# Editing a minibinder against 2-hydroxychromene-2-carboxylate isomerase

The target is 2-hydroxychromene-2-carboxylate isomerase from Betaproteobacteria.

Target sequence: MASNAIEFYFDFSSPFGYFAATKIGAIGEEFDREISWKPFMIGAALKVTGGVPLPMVPLKGDYSKKDMERTSRLWDIPYKQPEKFPISSQAPCRLIYWLQDIAPERQEEAILRLYQAYFVEGLDISSPEIAAKVISSIKGSEDELIAVTQDEKIKARLKDECELAIKKGVFGSPFIIVDDEPFWGSDRLEQVREWLKTGGF

Starting binder: MTKEERKEFARKRFRQFKSLAEFIAPDDEDKEEIEEYIKEAEKYLEAVEEDEDLTEDKLKKFLKIVDNLQEEVLKKILQ

In silico complex, binder last:
Amino acid sequence: MASNAIEFYFDFSSPFGYFAATKIGAIGEEFDREISWKPFMIGAALKVTGGVPLPMVPLKGDYSKKDMERTSRLWDIPYKQPEKFPISSQAPCRLIYWLQDIAPERQEEAILRLYQAYFVEGLDISSPEIAAKVISSIKGSEDELIAVTQDEKIKARLKDECELAIKKGVFGSPFIIVDDEPFWGSDRLEQVREWLKTGGF
Amino acid sequence: MTKEERKEFARKRFRQFKSLAEFIAPDDEDKEEIEEYIKEAEKYLEAVEEDEDLTEDKLKKFLKIVDNLQEEVLKKILQ
């Protein structure tokens, strides 16, 4: 691949991140661009941006719930808001960064499987045990994967990646960077496609 | 609302607070810092669960306590 990868920042607790994750791979294939998958925790950005998560913002939270349900129907993507929502995505993020080191070609599958576990099956993937069980169908044993979530190098990797993302201006999910141009939100995927098609506008 | 509906409302508010606190505490140090706030809210919820005469006013007091705890957690994270 000669072109820069599309940077795709996402939080496993983000329904819009999930919706975009189901689509971004095909966009990359359409324009012969690899996807650089960047697990990210919105909570880390809140220390900089302030405020509360969108679902908790008066009026906007109610709207965002309708928007998520409408997007699920329009895009024909299975979705149900889990009973425990939002969640800490630390454990699943750590597992994906580990997977990037040892089997990066399996990370897209793993990301979508974790999203489905949370937003389709209602499983609490903030649990290292549950996240590990999901990933074990792809790589590793459950015991090994639980240990990965406590590995000091992996913990540091997630922390460093979140700090770097924030320095680049990433504050939410999905957050997509194409040739240094940022796009925030699943409702910007058509602009991303057009940017890739034309080279900019 | 009935008394049981008021208790369910309180349970939901507590779960919402707990989920928010865990979401905004992205690393292990942040999780430890907010744990006492979650335990304190849980003690107030237990008092609500045991109250055989839970009124609308008592529910409002509980909700205000949880709102205040939530504000303190947000202050701790936003520093």
């Amino acid at each position: 691949m000669a072109s820069n990868a599309i940077e795709f920042y996402f939080d496993f607790s983000s329904p819009f991140g999930y919706f975009a994750a189901t689509k971004i791979g095909a966009i990359g294939e359409e324009f012969d661009r690899e996807i650089s998958w960047k697990p990210f925790m919105i909570g880390a950005a809140l220390k900089v941006t302030g405020g509360v998560p969108l679902p908790m913002v008066p009026l906007k939270g109610d709207y965002s719930k309708k928007d998520m349900e409408r997007t699920s129907r329009l895009w024909d993507i299975p979705y149900k808001q889990p009973e425990k929502f939002p969640i800490s995505s630390q454990a699943p993020c750590r597992l994906i960064y580990w997977l990037q080191d040892i089997a990066p070609e399996r990370q897209e599958e793993a990301i979508l499987r974790l999203y489905q576990a949370y937003f389709v099956e209602g499983l609490d993937i903030s649990s290292p045990e549950i996240a590990a069980k999901v990933i074990s169908s792809i790589k590793g044993s459950e015991d090994e994967l639980i240990a990965v979530t406590q590995d000091e190098k992996i913990k540091a990797r997630l922390k460093d990646e979140c700090e770097l993302a924030i320095k680049k201006g990433v504050f939410g999910s999905p957050f997509i960077i194409v040739d240094d141009e940022p796009f925030w939100g699943s409702d910007r995927l058509e602009q991303v496609r057009e940017w890739l098609k034309t080279g900019g506008f | 609302m009935t008394k049981e509906e008021r208790k369910e409302f309180a349970r939901k508010r507590f779960r919402q607070f707990k989920s928010l606190a865990e979401f905004i505490a992205p690393d292990d140090e942040d999780k430890e810092e907010i744990e006492e706030y979650i335990k304190e809210a849980e003690k107030y919820l237990e008092a609500v669960e045991e109250d055989e005469d839970l009124t609308e006013d008592k529910l409002k007091k509980f909700l205000k306590i949880v709102d205040n705890l939530q504000e303190e957690v947000l202050k701790k994270i936003l520093q």

All structures and effects described here come from a prediction model and may not reflect real binding.

## Helix 1 and the loop after it

Trial 1. What does S19->G, in the binder's helix 1, do to the starting design?

Prediction: Predicted affinity is higher, and this design becomes the current lead. Serine and glycine both only graze the target loop around K84 and P86, but binder K12 gains a salt bridge to target E83. Removing the side chain may let the helix settle against that loop.

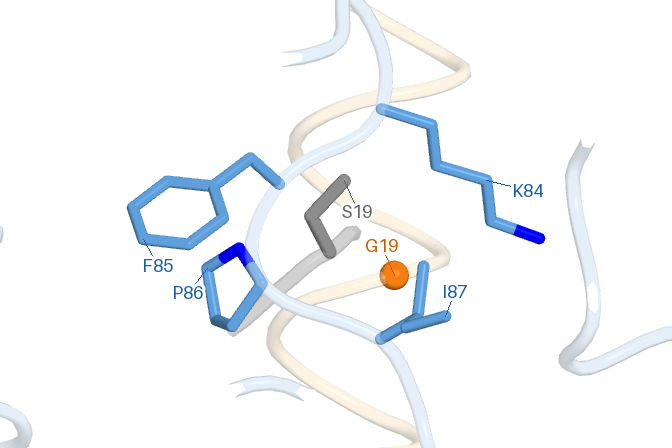
S19->G beside target K84, F85, P86 and I87, with the old side chain gray, the new one orange and target residues blue. The close-ups each come from a single predicted structure, whose polar contacts are dashed; only those that persist from model to model count as bonds in the text.

Trial 2. How does P26->L, in the loop after helix 1, compare with the current lead?

Prediction: It underperforms badly in silico. Leucine keeps proline's packing on target M41, G43 and A44 and its backbone hydrogen bond to Q90, and also reaches K47. However, binder K12 loses target E83 and binder I24 loses target P53, suggesting a shift along helix 1.

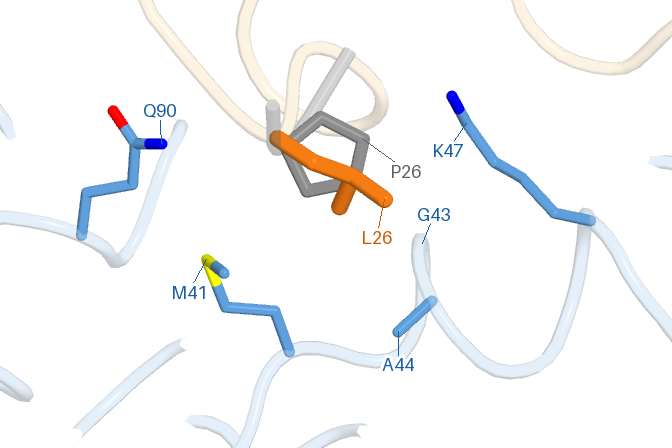
P26->L with target M41, G43, A44, K47 and Q90.

Trial 3. What follows from making K12->N and F23->Q together in helix 1?

Prediction: Predicted affinity is far lower. Asparagine gives up the salt bridge to target E83. F23 nestles among target S13, I42, P53, P86 and I87, whereas glutamine hydrogen-bonds to S13 but lets go of P53 and I87. A polar group probably suits this mostly nonpolar pocket poorly, though either edit could be responsible.

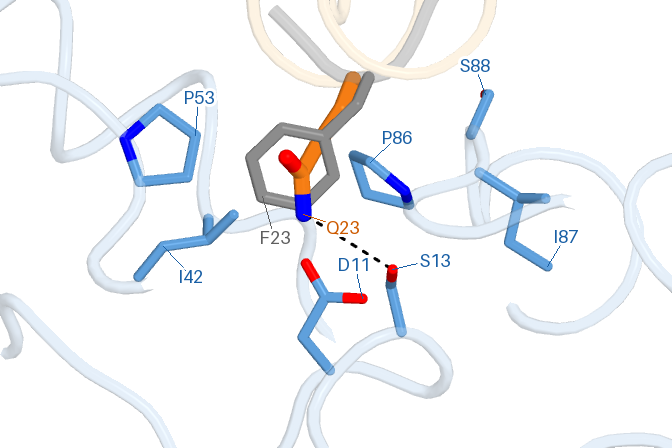
F23->Q with target S13, I42, P53, P86, I87 and their neighbors.

## Helix 3 and the target's loops

Trial 4. Does K76->Q, in helix 3, make a difference?

Prediction: Predicted affinity is essentially unchanged, so the current lead stays. Neither residue touches the target consistently, which likely makes the charge here dispensable.

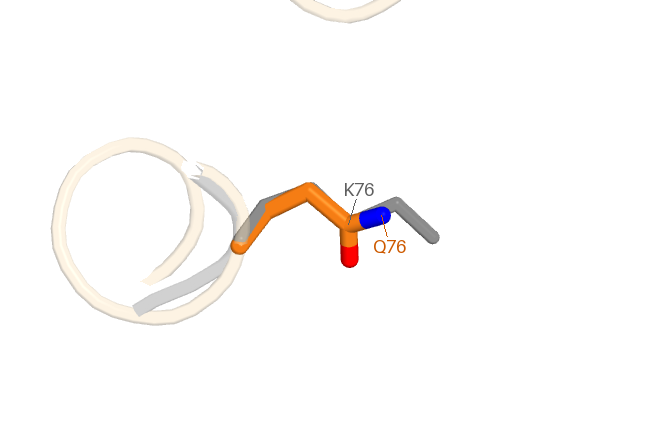
K76->Q, with no target residue near enough to draw.

Trial 5. How does the binder's loop take P26->M?

Prediction: The design underperforms by a wide margin in silico. Like leucine, methionine keeps proline's contacts and adds target K47. Binder K18 and K31 now lie near like charges, target K84 and R94 respectively. Proline's rigidity may help position this version of the binder.

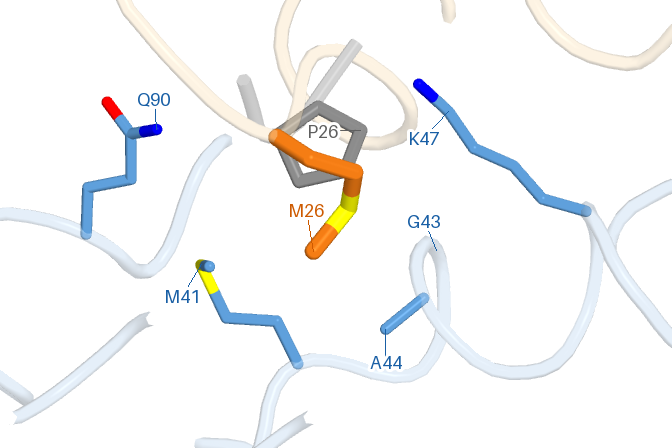
P26->M with target M41, G43, A44, K47 and Q90.

Trial 6. What about K12->L in helix 1 with I77->L in helix 3?

Prediction: Predicted affinity is lower. L12 still rests against target E83 but cannot form a salt bridge, while either residue at 77 only brushes target K47. The lost charge pair is a plausible cause, but the edits are not separated.

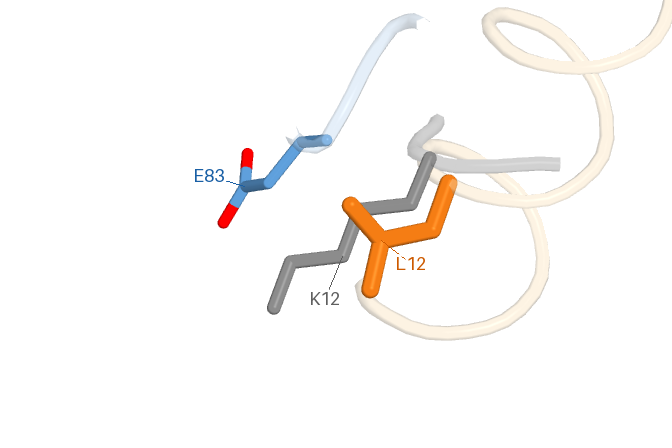
K12->L beside target E83.

## The middle of helix 1

Trial 7. What happens with the larger aromatic ring of F23->W?

Prediction: Predicted affinity falls steeply. Tryptophan retains phenylalanine's nonpolar partners, reaches target L46 and hydrogen-bonds to target S13. Yet binder I24 and L74 come off target P53 and V52, as if the bulkier ring props the surfaces apart.

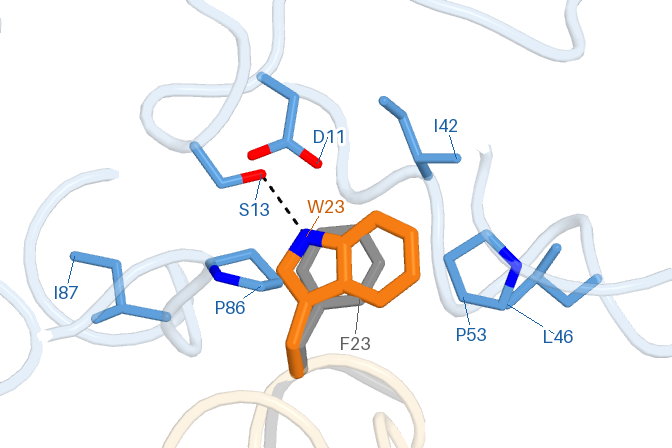
F23->W with target S13, I42, L46, P53, P86, I87 and nearby D11.

Trial 8. And if F23->W comes with K31->R in helix 2?

Prediction: This pair also greatly underperforms the current lead in silico. Position 31 switches its hydrogen bond from target Q90 to S88. Tryptophan brings the same packing losses as before, and binder K12 loses its salt bridge. Since F23->W alone causes a large drop, arginine's own effect is unclear.

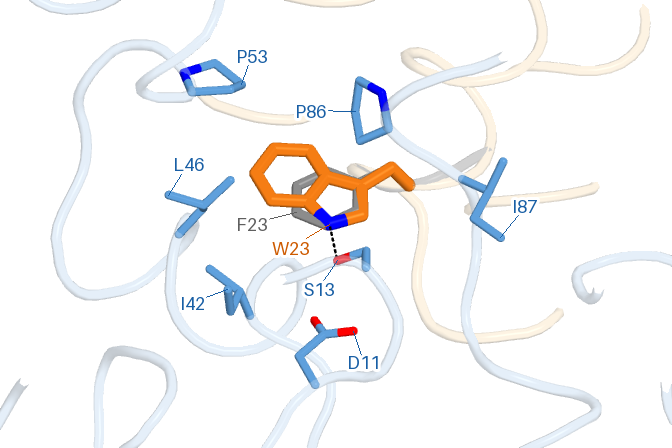
F23->W among target D11, S13, I42, L46, P53, P86 and I87.

Trial 9. What is the effect of G19->Y?

Prediction: It underperforms in silico. Tyrosine lies against target K84, which glycine only skims, but binder K12 loses target E83 and binder L20 loses target P86. As glycine is also favored over serine, this spot seems to offer little room.

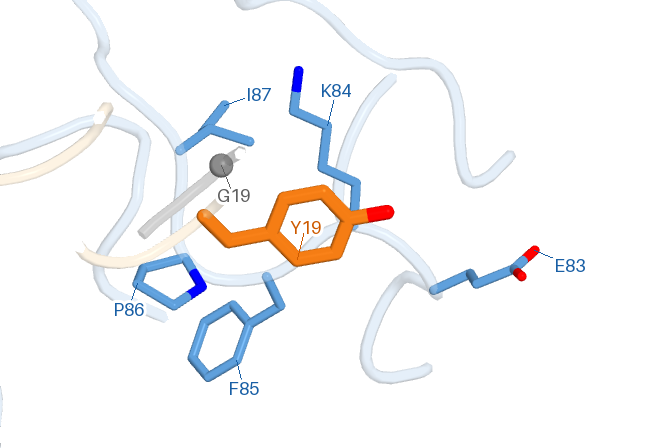
G19->Y beside the target loop from E83 to I87.

Trial 10. How does the neutralizing edit E22->N fare?

Prediction: Predicted affinity is lower. Glutamate forms a salt bridge with target K84, whereas the shorter asparagine merely grazes target S88. Binder K12 and L20 lose contacts too, so the charge pair may help hold helix 1 in place.

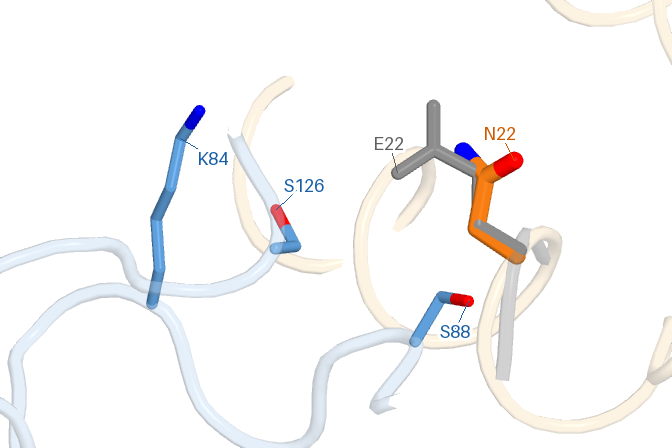
E22->N with target K84, S88 and S126.

## The target surface from L46 to M56

Trial 11. What do L74->Q and L78->M do in helix 3?

Prediction: Together they underperform in silico. Methionine preserves the packing on target L46, but glutamine largely withdraws from target V52. Losing that nonpolar contact may be the cost, although neither edit is tested alone.

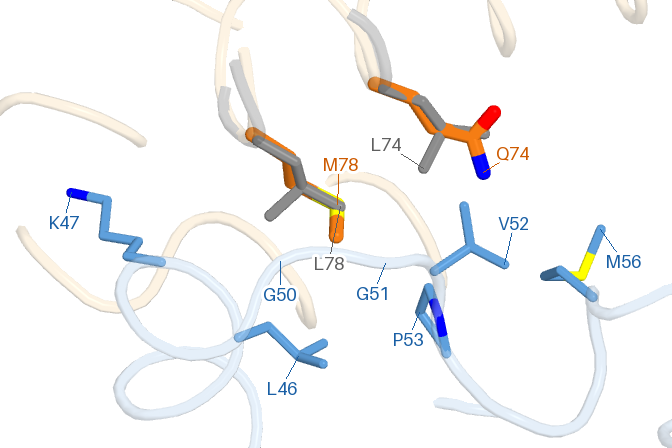
L74->Q and L78->M facing target residues including L46, V52, P53 and M56.

Trial 12. How do L20->M and E22->S, both in helix 1, turn out?

Prediction: Predicted affinity is much lower. L20 spans target P53, M56 and P86, while methionine holds only M56. Serine, like asparagine, gives up the salt bridge to target K84. Both losses probably contribute, in unknown shares.

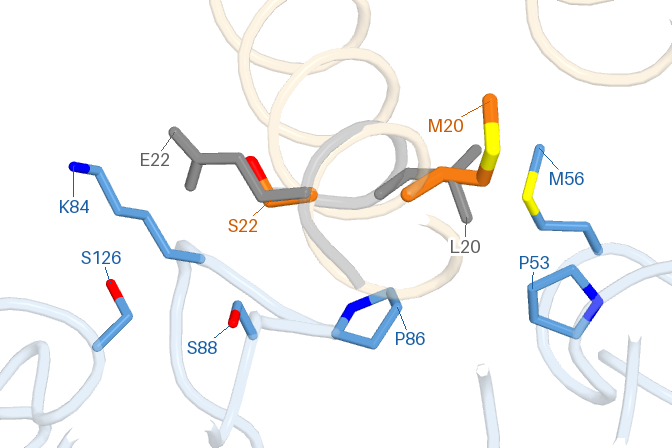
L20->M and E22->S with target P53, M56, K84, P86, S88 and S126.

## Around the target's E83, K84 and Q90

Trial 13. What results from R15->I in helix 1 combined with P26->L?

Prediction: The pair outperforms in silico, and both edits enter the current lead. Isoleucine trades arginine's salt bridge with target E83 for packing on E83 and K84, presumably along their carbon stems. Binder R11 now pairs with E83, replacing K12 in that role, and L26 again adds target K47.

Since P26->L alone is strongly unfavorable, the gain appears to depend on R15->I. Whether leucine helps in this setting or is merely carried along remains unknown.

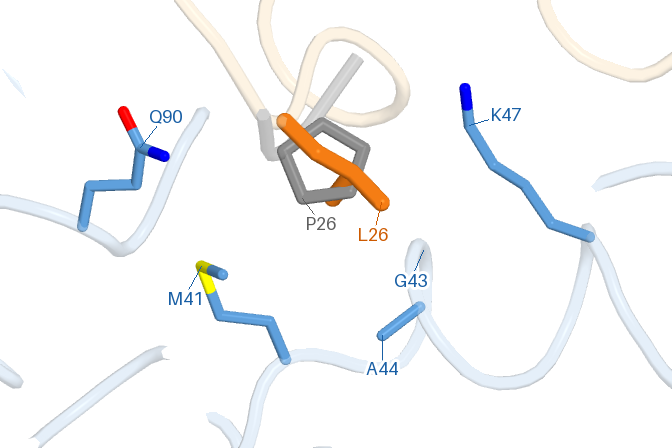
P26->L against target M41, G43, A44, K47 and Q90.

Trial 14. Does D27->T, in the binder's loop, change anything?

Prediction: The design performs on a par with the current lead in silico and is not adopted. Neither side chain makes a lasting contact with the target.

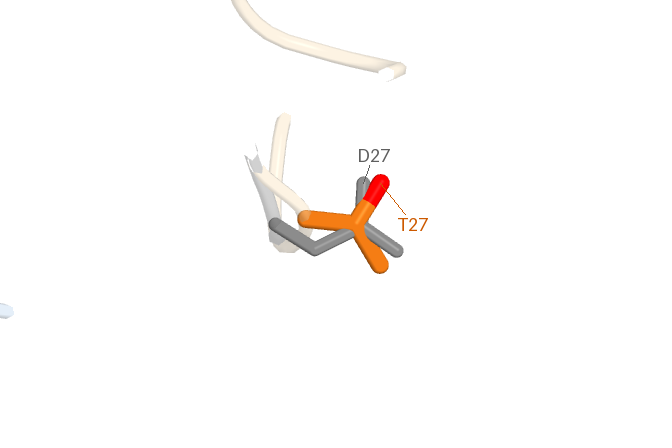
D27->T, with no target residue close enough to show.

Trial 15. What does the polar edit I15->N do?

Prediction: Predicted affinity is far lower. Asparagine loses isoleucine's hold on target E83 and K84, and binder R11 loses its salt bridge to E83. This supports the inference that nonpolar packing at 15 anchors this end of helix 1.

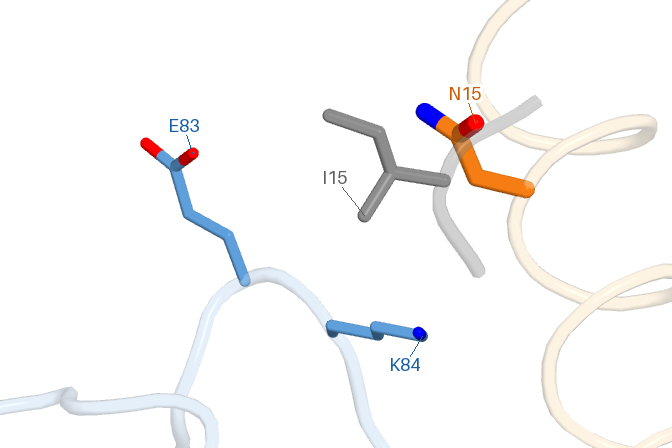
I15->N beside target E83 and K84.

Trial 16. What comes of the charge reversal K18->E in helix 1?

Prediction: Predicted affinity stays about level, and the edit is not kept. Lysine hardly meets target K84, while glutamate leans on it and forms a salt bridge. This may add little because binder E22 already pairs with K84.

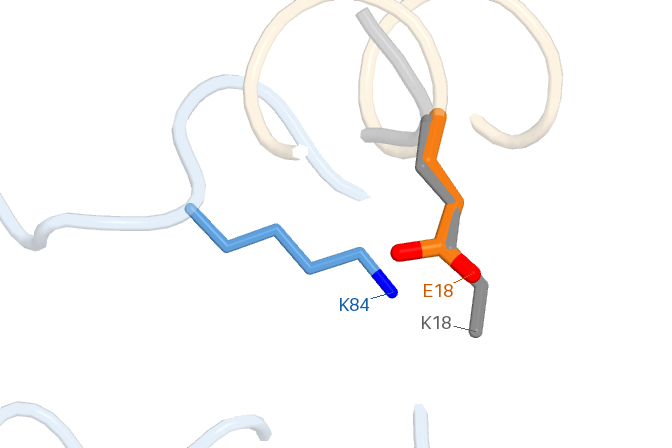
K18->E beside target K84.

Trial 17. How does K18->E do alongside K31->F in helix 2?

Prediction: The pair roughly matches the current lead in silico and is not carried forward. E18 again pairs with target K84. Phenylalanine replaces lysine's hydrogen bond to target Q90 with packing and removes a positive charge near target R94, changes that may offset each other.

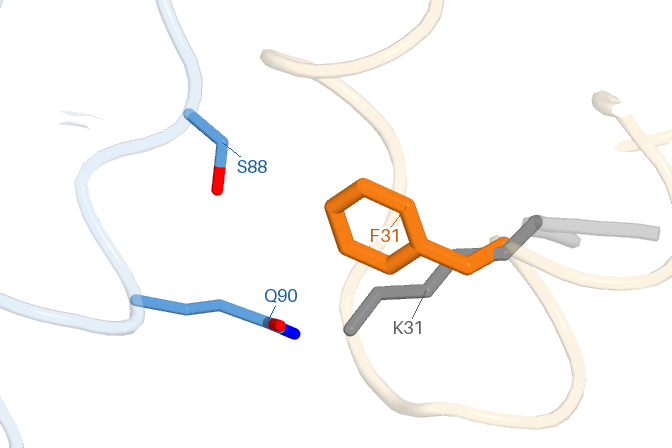
K31->F with target S88 and Q90.

## What the target wants

The best design comes from trial 13 and carries R15->I, S19->G and P26->L. Its predicted affinity is far higher than the starting design's, and its interface is modelled with confidence.

Final binder: MTKEERKEFARKRFIQFKGLAEFIALDDEDKEEIEEYIKEAEKYLEAVEEDEDLTEDKLKKFLKIVDNLQEEVLKKILQ

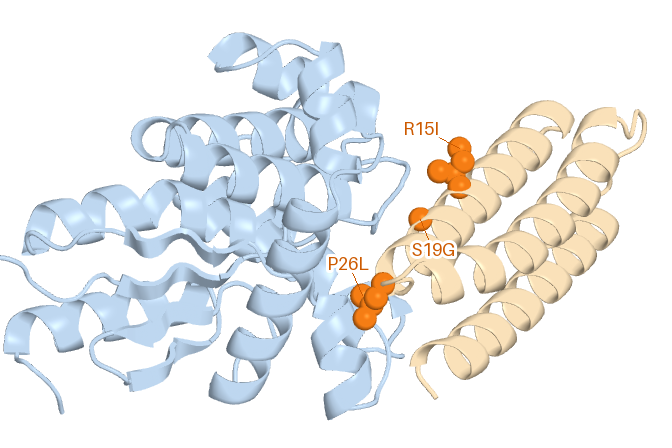
The final complex, with the target pale blue, the binder pale orange and side chains that differ from the start as orange spheres.

The predictions favor a nonpolar center on binder helix 1: phenylalanine at 23 in the pocket lined by target I42, P53, P86 and I87, and leucine at 20 across P53, M56 and P86. Along the target loop that begins at E83, they favor isoleucine at binder position 15, glycine at 19 and glutamate at 22 opposite target K84, with a basic binder residue near E83.

At the edges, the model has binder L26 on target M41, G43 and A44, binder D30 paired with target K47, and binder L78 on target L46. Binder positions 18, 27, 31 and 76 appear to tolerate some change.

The predictions argue against tryptophan at binder position 23, bulk at 19, asparagine at 15 and loss of the charge at 22. Polar residues at 23 and 74 are also suspect, though tried only in pairs. Replacing proline at 26 is disfavored on its own, and leucine there fares well only alongside isoleucine at 15.